# Nanobody variants against an archaeal N-alpha-acetyltransferase

Target, N-alpha-acetyltransferase from unclassified Candidatus Methanoperedenaceae (possibly one domain of it): MEIEKEAFSEHNPYLYMQFYESNADTFLVASYRGNILGFVVGLQLSDLGKIFSISVRKGYRGMGIGGMLLESLIRIFHEMGLSGVCLEVRESNYRARRFYERHGFIQIGLRQNYYNDGENALLMGRIL

Starting nanobody, numbered sequentially along the chain: QVQLQESGGGLVQAGDSLRLSCTTSGSSSSSVLQGWFRQAPGEEREFGASIIGSTNIKYADSVKGRFTISRDNAKNTVYLQMNSLKAEDTAVYYCAALIRRPNRKSNFEFYWGQGTQVTVSS

Folding the sequences together gives this model.
Amino acid sequence: MEIEKEAFSEHNPYLYMQFYESNADTFLVASYRGNILGFVVGLQLSDLGKIFSISVRKGYRGMGIGGMLLESLIRIFHEMGLSGVCLEVRESNYRARRFYERHGFIQIGLRQNYYNDGENALLMGRIL
Amino acid sequence: QVQLQESGGGLVQAGDSLRLSCTTSGSSSSSVLQGWFRQAPGEEREFGASIIGSTNIKYADSVKGRFTISRDNAKNTVYLQMNSLKAEDTAVYYCAALIRRPNRKSNFEFYWGQGTQVTVSS
Repeated sequence: MEIEKEAFSEHNPYLYMQFYESNADTFLVASYRGNILGFVVGLQLSDLGKIFSISVRKGYRGMGIGGMLLESLIRIFHEMGLSGVCLEVRESNYRARRFYERHGFIQIGLRQNYYNDGENALLMGRIL
Repeated sequence: QVQLQESGGGLVQAGDSLRLSCTTSGSSSSSVLQGWFRQAPGEEREFGASIIGSTNIKYADSVKGRFTISRDNAKNTVYLQMNSLKAEDTAVYYCAALIRRPNRKSNFEFYWGQGTQVTVSS
């Protein structure tokens, strides 16, 4: 349940079902024997793709699954003809910020008090 | 049916080298990610090395500089070259692969090999 716990700690589970129903082509999953090991959730906002969530099960981190899922989704956004990809990440989440930077994302803005606890979101983007 | 088969394990002396191989069979799709994990007796399975494509390579700190992962796509085989072996490298070594599965509930499916024993004596 590590992925399920991590995936739903910031978001309502019903929100993920809505994303799947609306964005199945940009919801990528890696599995082992029927169990989710990792996923990336994307959606289209006009001419931009958005990374909503990405998670890899503890024990399977560090081997590049997250990066493979992310780049696979970005390729899909590119094939859809989108102009770029964006995301929000907690300003304090330096591990996630470095992960996205390694994948060609740059800081493009800040949204104050974005998260429920009042933390700011760093806006990051990558041109396609 | 996808199967991963490791080979090349054995008993060696500290300081020696050994090369492990892992061949993937039963898949019409190539692996998007391949890797090696290891498990010493009484320990949790530990990440060792992985490769995506030909140039995206990761190593655990414990093996960096001593182990080299590589692949031969024509043979559907991934290799782990292990140099300067130490007693603490003694473990069962497992091959792993993530394979694209089009038209499935999931997009990628993960597989383990059955393991090959590496024993490094002092």

All structures and changes in binding described here were computed, and none was measured.

## CDR2 and CDR3 at the target's strand and loops

The first variant, S50→G + R100→G + E109→D, greatly underperformed the starting design in silico. In CDR2, S50 had hydrogen-bonded to the backbone of target M63, which glycine could not do. In CDR3, the shorter D109 only grazed target S31 and lost the glutamate's hydrogen bond to the backbone of target R33. These losses probably outweighed any relief from removing R100, whose positive charge had sat near target R75. The starting design was kept.

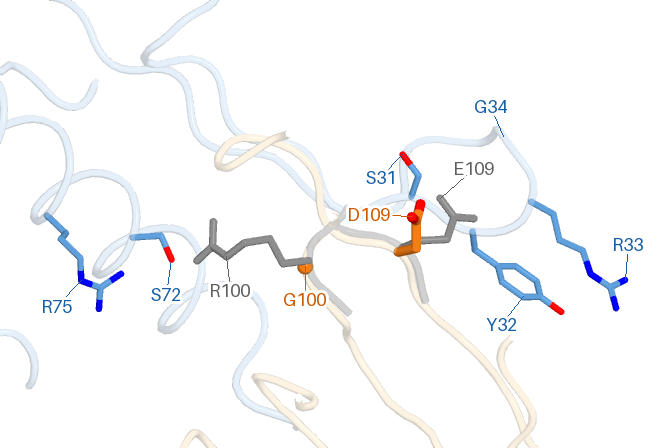
E109→D and R100→G near target S31, R33 and R75, with old side chains in gray, new ones in orange and target residues in blue. Each close-up shows one of several predicted models, with close polar atoms joined by dashes; some don't hold up in repeat predictions, and the text doesn't count them.

K58→N + L98→F + S106→R was predicted to improve binding and became the best design so far. Where serine had scarcely reached the target, R106 formed a salt bridge with target D25, packed against target L28 and made backbone hydrogen bonds. F98 kept the leucine's hydrophobic contacts with target A30, I65 and M68 and added L37, while N58 largely withdrew from target M63 and G64. No single mutation could be credited.

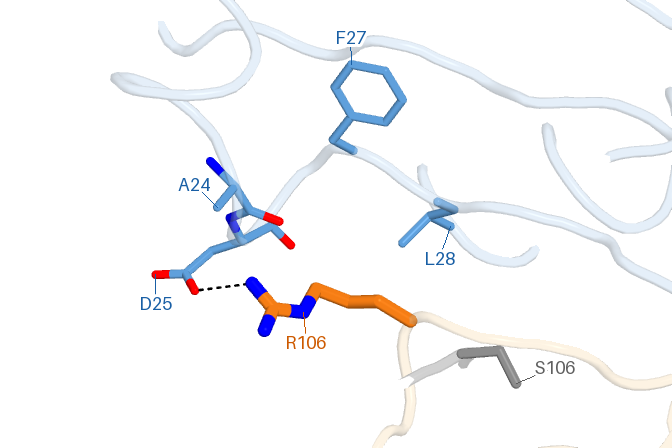
S106→R beside target A24, D25, F27 and L28, with the old binder laid onto the new pose.

Adding F110→L gave a variant that outperformed that design in silico, and it was carried forward. This CDR3 residue kept its backbone pairing with target S31 and its packing on target Y32, and now also touched target L37. A branched aliphatic side chain may have fitted this part of the sheet more easily than a rigid ring.

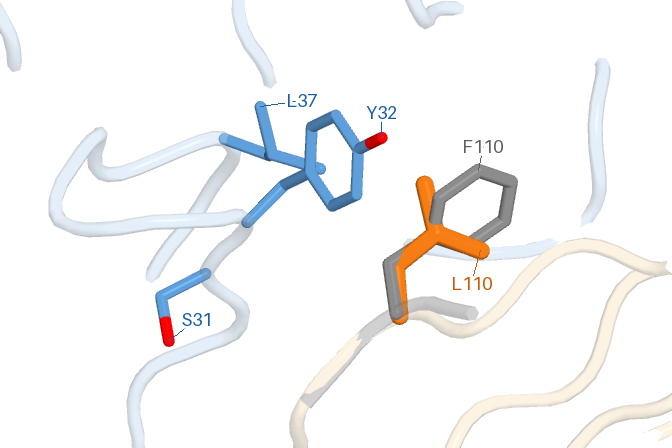
F110→L beside target S31, Y32 and L37.

A large impairment of binding was predicted for R100→L + F108→Q, which was discarded. F108 had lain against target L28 on the strand and M68, L69 and S72 on the helix. Glutamine kept the backbone pairing but packed only on M68, and neighbouring E109 lost its hydrogen bonds. L100 made no lasting contact. A polar amide in a largely hydrophobic site was a plausible cause, though the two mutations were not separated.

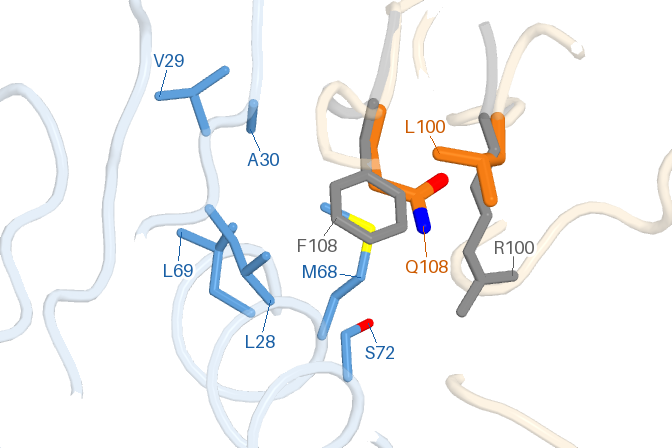
F108→Q and R100→L, with target L28, M68, L69 and S72.

## Helix packing and the strand edge

L33→S + N58→S + F98→Q underperformed the best design so far by a wide margin in silico and was dropped. The variant could not be placed reliably on the target, so its contacts were unknown. L33 in CDR1 had covered target G64 and M68, and F98 had covered target A30, L37, I65 and M68, whereas N58 had only skimmed the surface. Making both hydrophobic residues polar probably removed much of the helix packing.

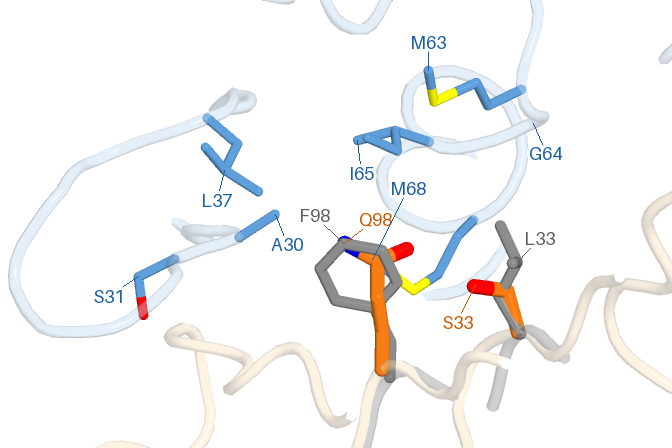
F98→Q and L33→S near target A30, L37, G64, I65 and M68, with the variant laid onto the earlier design's pose.

On its own, E109→Q was predicted to impair binding, so glutamate stayed. Glutamine still hydrogen-bonded to target S31 but lost the packing on target Y32 and the hydrogen bond to the backbone of target R33. Because the two side chains are nearly the same size, the result suggested that the carboxylate mattered, perhaps as a stronger hydrogen-bond acceptor.

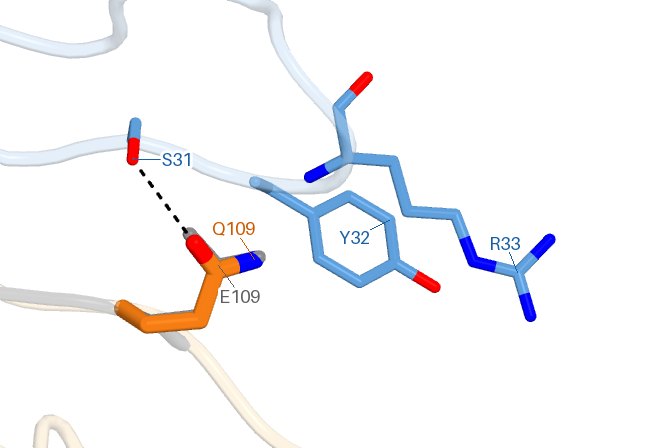
E109→Q beside target S31, Y32 and R33.

The pair S31→P + N107→I outperformed the best design so far in silico and replaced it. The direct contacts did not explain why: binder position 31 in CDR1 had no stable contact before or after, and position 107 in CDR3 only brushed the target strand. Elsewhere, binder R101 gained a hydrogen bond to target S31 and binder L33 reached target I65. A change in loop shape or stiffness was one possibility.

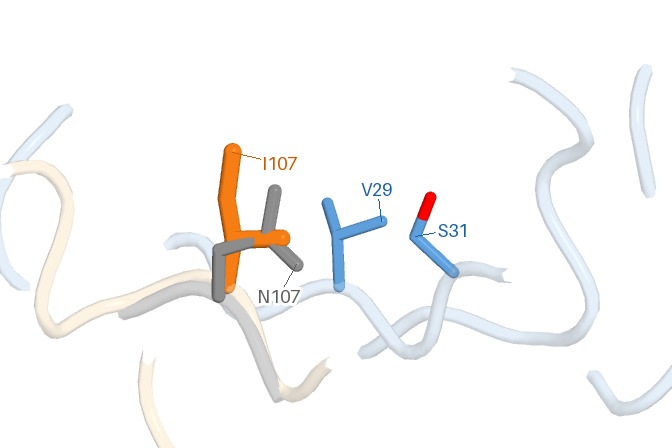
N107→I near target V29 and S31.

R106→G made no appreciable difference to predicted binding and was not adopted. Glycine lost the hydrogen bond to the backbone of target D25 and the packing on target L28, yet kept the backbone pairing with target V29. In this design the arginine side chain therefore seemed dispensable, which cautioned against crediting it with the earlier gain.

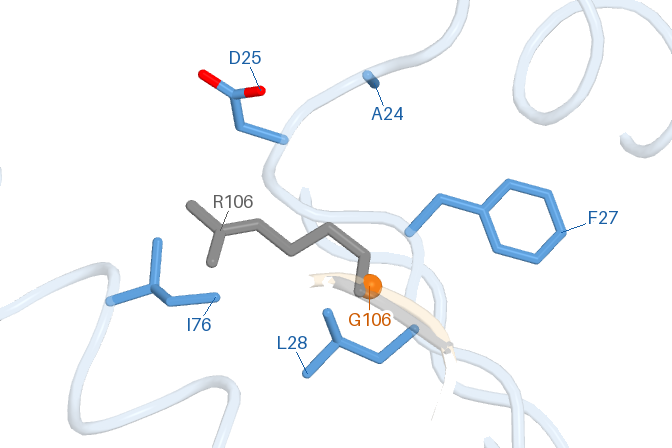
R106→G beside target A24, D25, F27 and L28.

## Around target M68 and R75

With V32→K, the design performed about as well in silico as before, and valine was retained. Both side chains at this CDR1 position packed on target M68. The lysine brought a positive charge close to target R75, but binder R100 was no longer near that residue, so one repulsion may simply have replaced another.

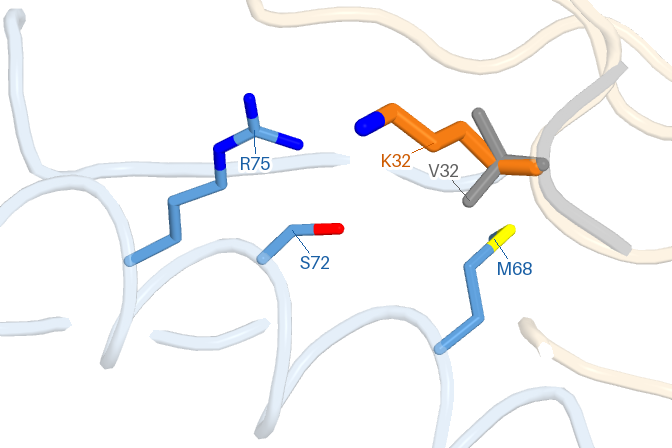
V32→K near target M68, S72 and R75.

At the next position, L33→F underperformed in silico and was rejected. Leucine had packed on target G64, I65 and M68, where a loop enters the helix. Phenylalanine kept G64 and M68 but exchanged I65 for M63. The larger, flat ring probably matched this surface less well, despite being hydrophobic too.

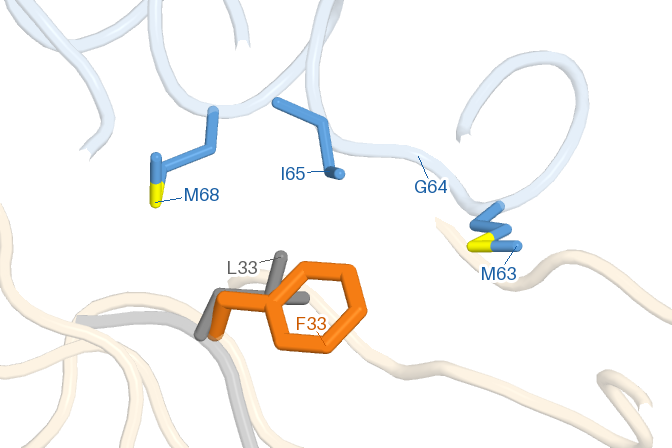
L33→F against target M63, G64, I65 and M68.

Predicted binding was essentially unchanged by V32→E + F108→I, and neither mutation was kept. E32 still packed on target M68 and added a hydrogen bond to target S72 and a salt bridge with target R75. I108 preserved the backbone pairing but lost target L28, L69 and S72. A gain may have offset a loss, or both effects may have been small. Since glutamine at 108 had lost the same packing, that loss alone did not explain the earlier drop.

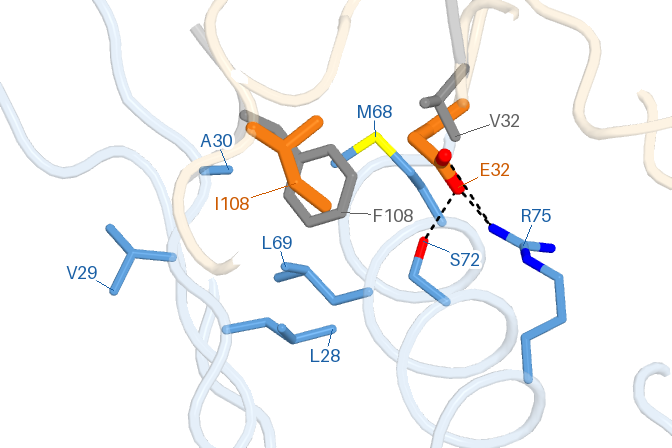
F108→I and V32→E, with target L28, M68, L69, S72 and R75.

F98→H roughly matched the best design so far in silico, without displacing it. Histidine remained on target I65 and M68 but no longer reached target A30 or L37. Those two strand contacts thus appeared optional, at least while a flat ring still lay against the helix.

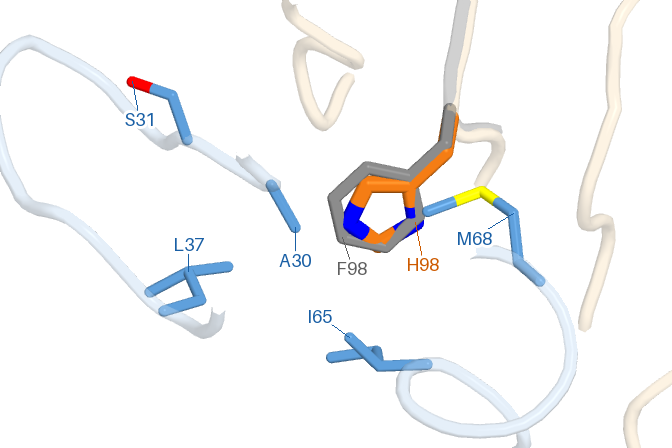
F98→H among target A30, L37, I65 and M68.

N58→Y + F98→L was predicted to impair binding and was set aside. Tyrosine reached further than asparagine, packing on target G64 and R102 and hydrogen-bonding to target H103. L98 lost target A30 and L37, and binder L33 slipped off target I65. Histidine had given up the same strand contacts without penalty, so the cost may have come from losing the ring at 98 or from accommodating the tyrosine.

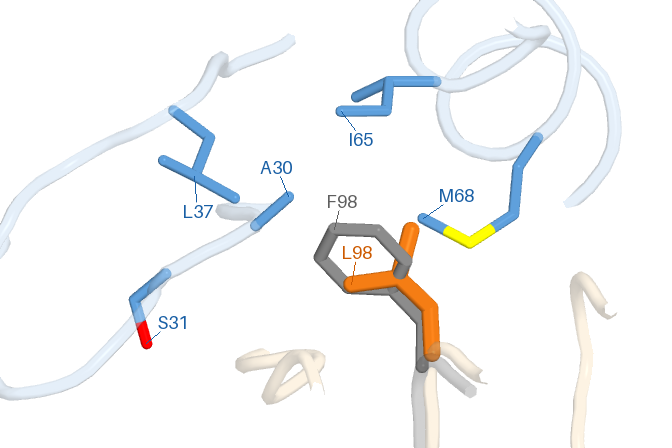
F98→L among target A30, L37, I65 and M68.

## The M63 loop and the CDR3 backbone pairing

In silico, L33→D + S50→I + E109→M underperformed severely, leaving the best design so far in place. No dependable model of the complex emerged. The mutations put a charge where leucine had packed on target I65 and M68, removed the hydroxyl that bonded to target M63, and removed the carboxylate that bonded to target S31 and R33. Any of these could have contributed.

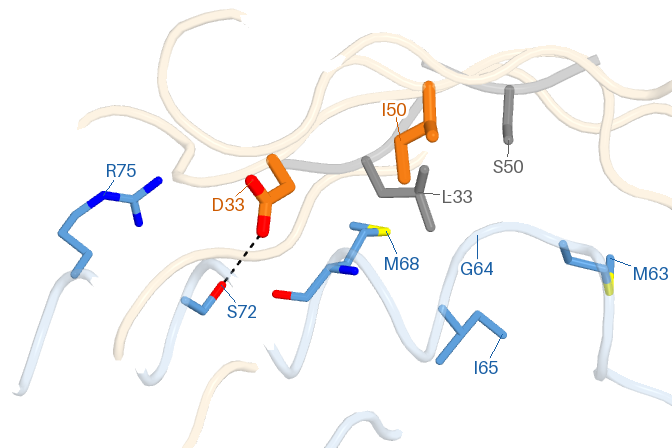
L33→D and S50→I near target M63, G64, I65 and M68.

F108→Y left predicted binding about level and was not taken forward. Tyrosine kept the backbone pairing with target V29 and S31 and the packing on target L28, M68 and S72, although it lost L69. The site seemed to tolerate a hydroxyl on the ring without rewarding it.

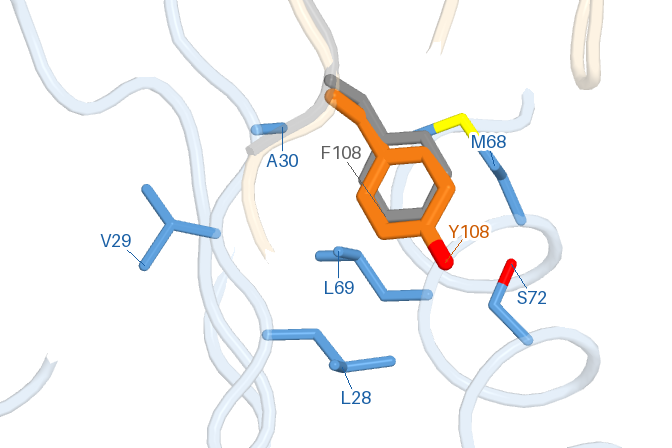
F108→Y among target L28, V29, M68, L69 and S72.

L33→V + R101→K was predicted to impair binding greatly, and both original residues stayed. The shorter valine reached only target M68, losing G64 and I65. In CDR3, lysine kept the positive charge but not the arginine's hydrogen bond to target S31. Although both mutations were chemically conservative, each removed contacts, and their shares of the loss could not be told apart.

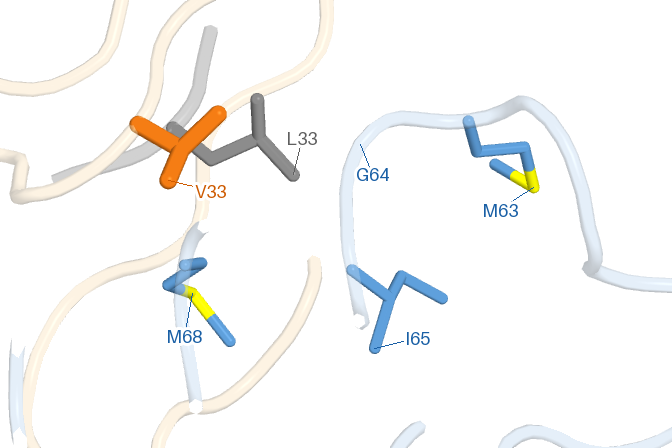
L33→V beside target M63, G64, I65 and M68.

The variant S50→T + R106→N + E109→G also underperformed heavily in silico and was not kept. Threonine lost the serine's hydrogen bond to target M63 despite having a hydroxyl, and G109 lost the bonds to target S31 and R33. N106 hydrogen-bonded to the backbone of target A24, D25 and F27. Given that position 106 had tolerated even glycine, the mutations at 50 and 109 were the likelier causes.

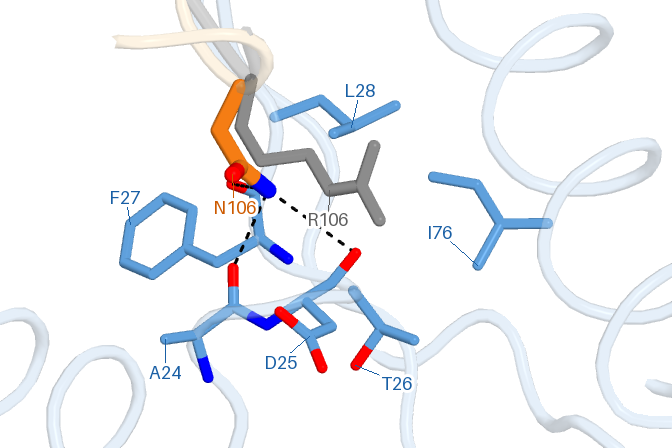
R106→N beside target A24, D25, F27 and L28.

## The resulting design and the target's preferences

The best design overall carried S31→P + K58→N + L98→F + S106→R + N107→I + F110→L. It far outperformed the starting nanobody in silico, and its interface was modelled with confidence.

Its sequence: QVQLQESGGGLVQAGDSLRLSCTTSGSSSSPVLQGWFRQAPGEEREFGASIIGSTNINYADSVKGRFTISRDNAKNTVYLQMNSLKAEDTAVYYCAAFIRRPNRKRIFELYWGQGTQVTVSS

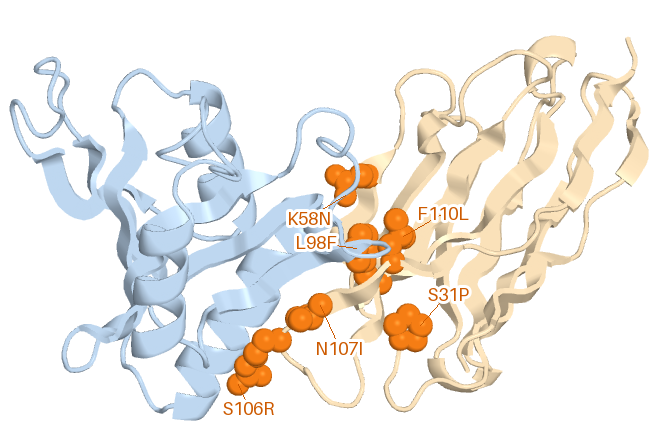
The whole final complex, with the target in pale blue, the binder in pale orange and side chains that differ from the start as orange spheres.

The predictions favored a CDR3 whose backbone paired with target V29 and S31 through binder positions 106, 108 and 110. Along that stretch, the clearest side-chain preferences were glutamate over glutamine at 109, bonding to target S31 and R33, and leucine over phenylalanine at 110, against target Y32 and L37. Position 106 needed no particular side chain, and either phenylalanine or tyrosine suited 108.

Over target G64, I65 and M68, the models favored leucine at binder position 33 and a ring at 98, either phenylalanine or histidine. Framework F37 and F47 packed on target M63 and W112 on target Y32, but these were never varied. Keeping binder S50 and R101 for their hydrogen bonds also looked prudent, although both were changed only alongside other residues.

The predictions argued against enlarging binder L33 or neutralizing E109. With less certainty, since the evidence came from combined mutations, they also disfavored smaller or polar residues at 33 and glutamine at 98 or 108. Extra polar contacts at the rim, with target R75 or H103, brought no net predicted gain in the variants that made them.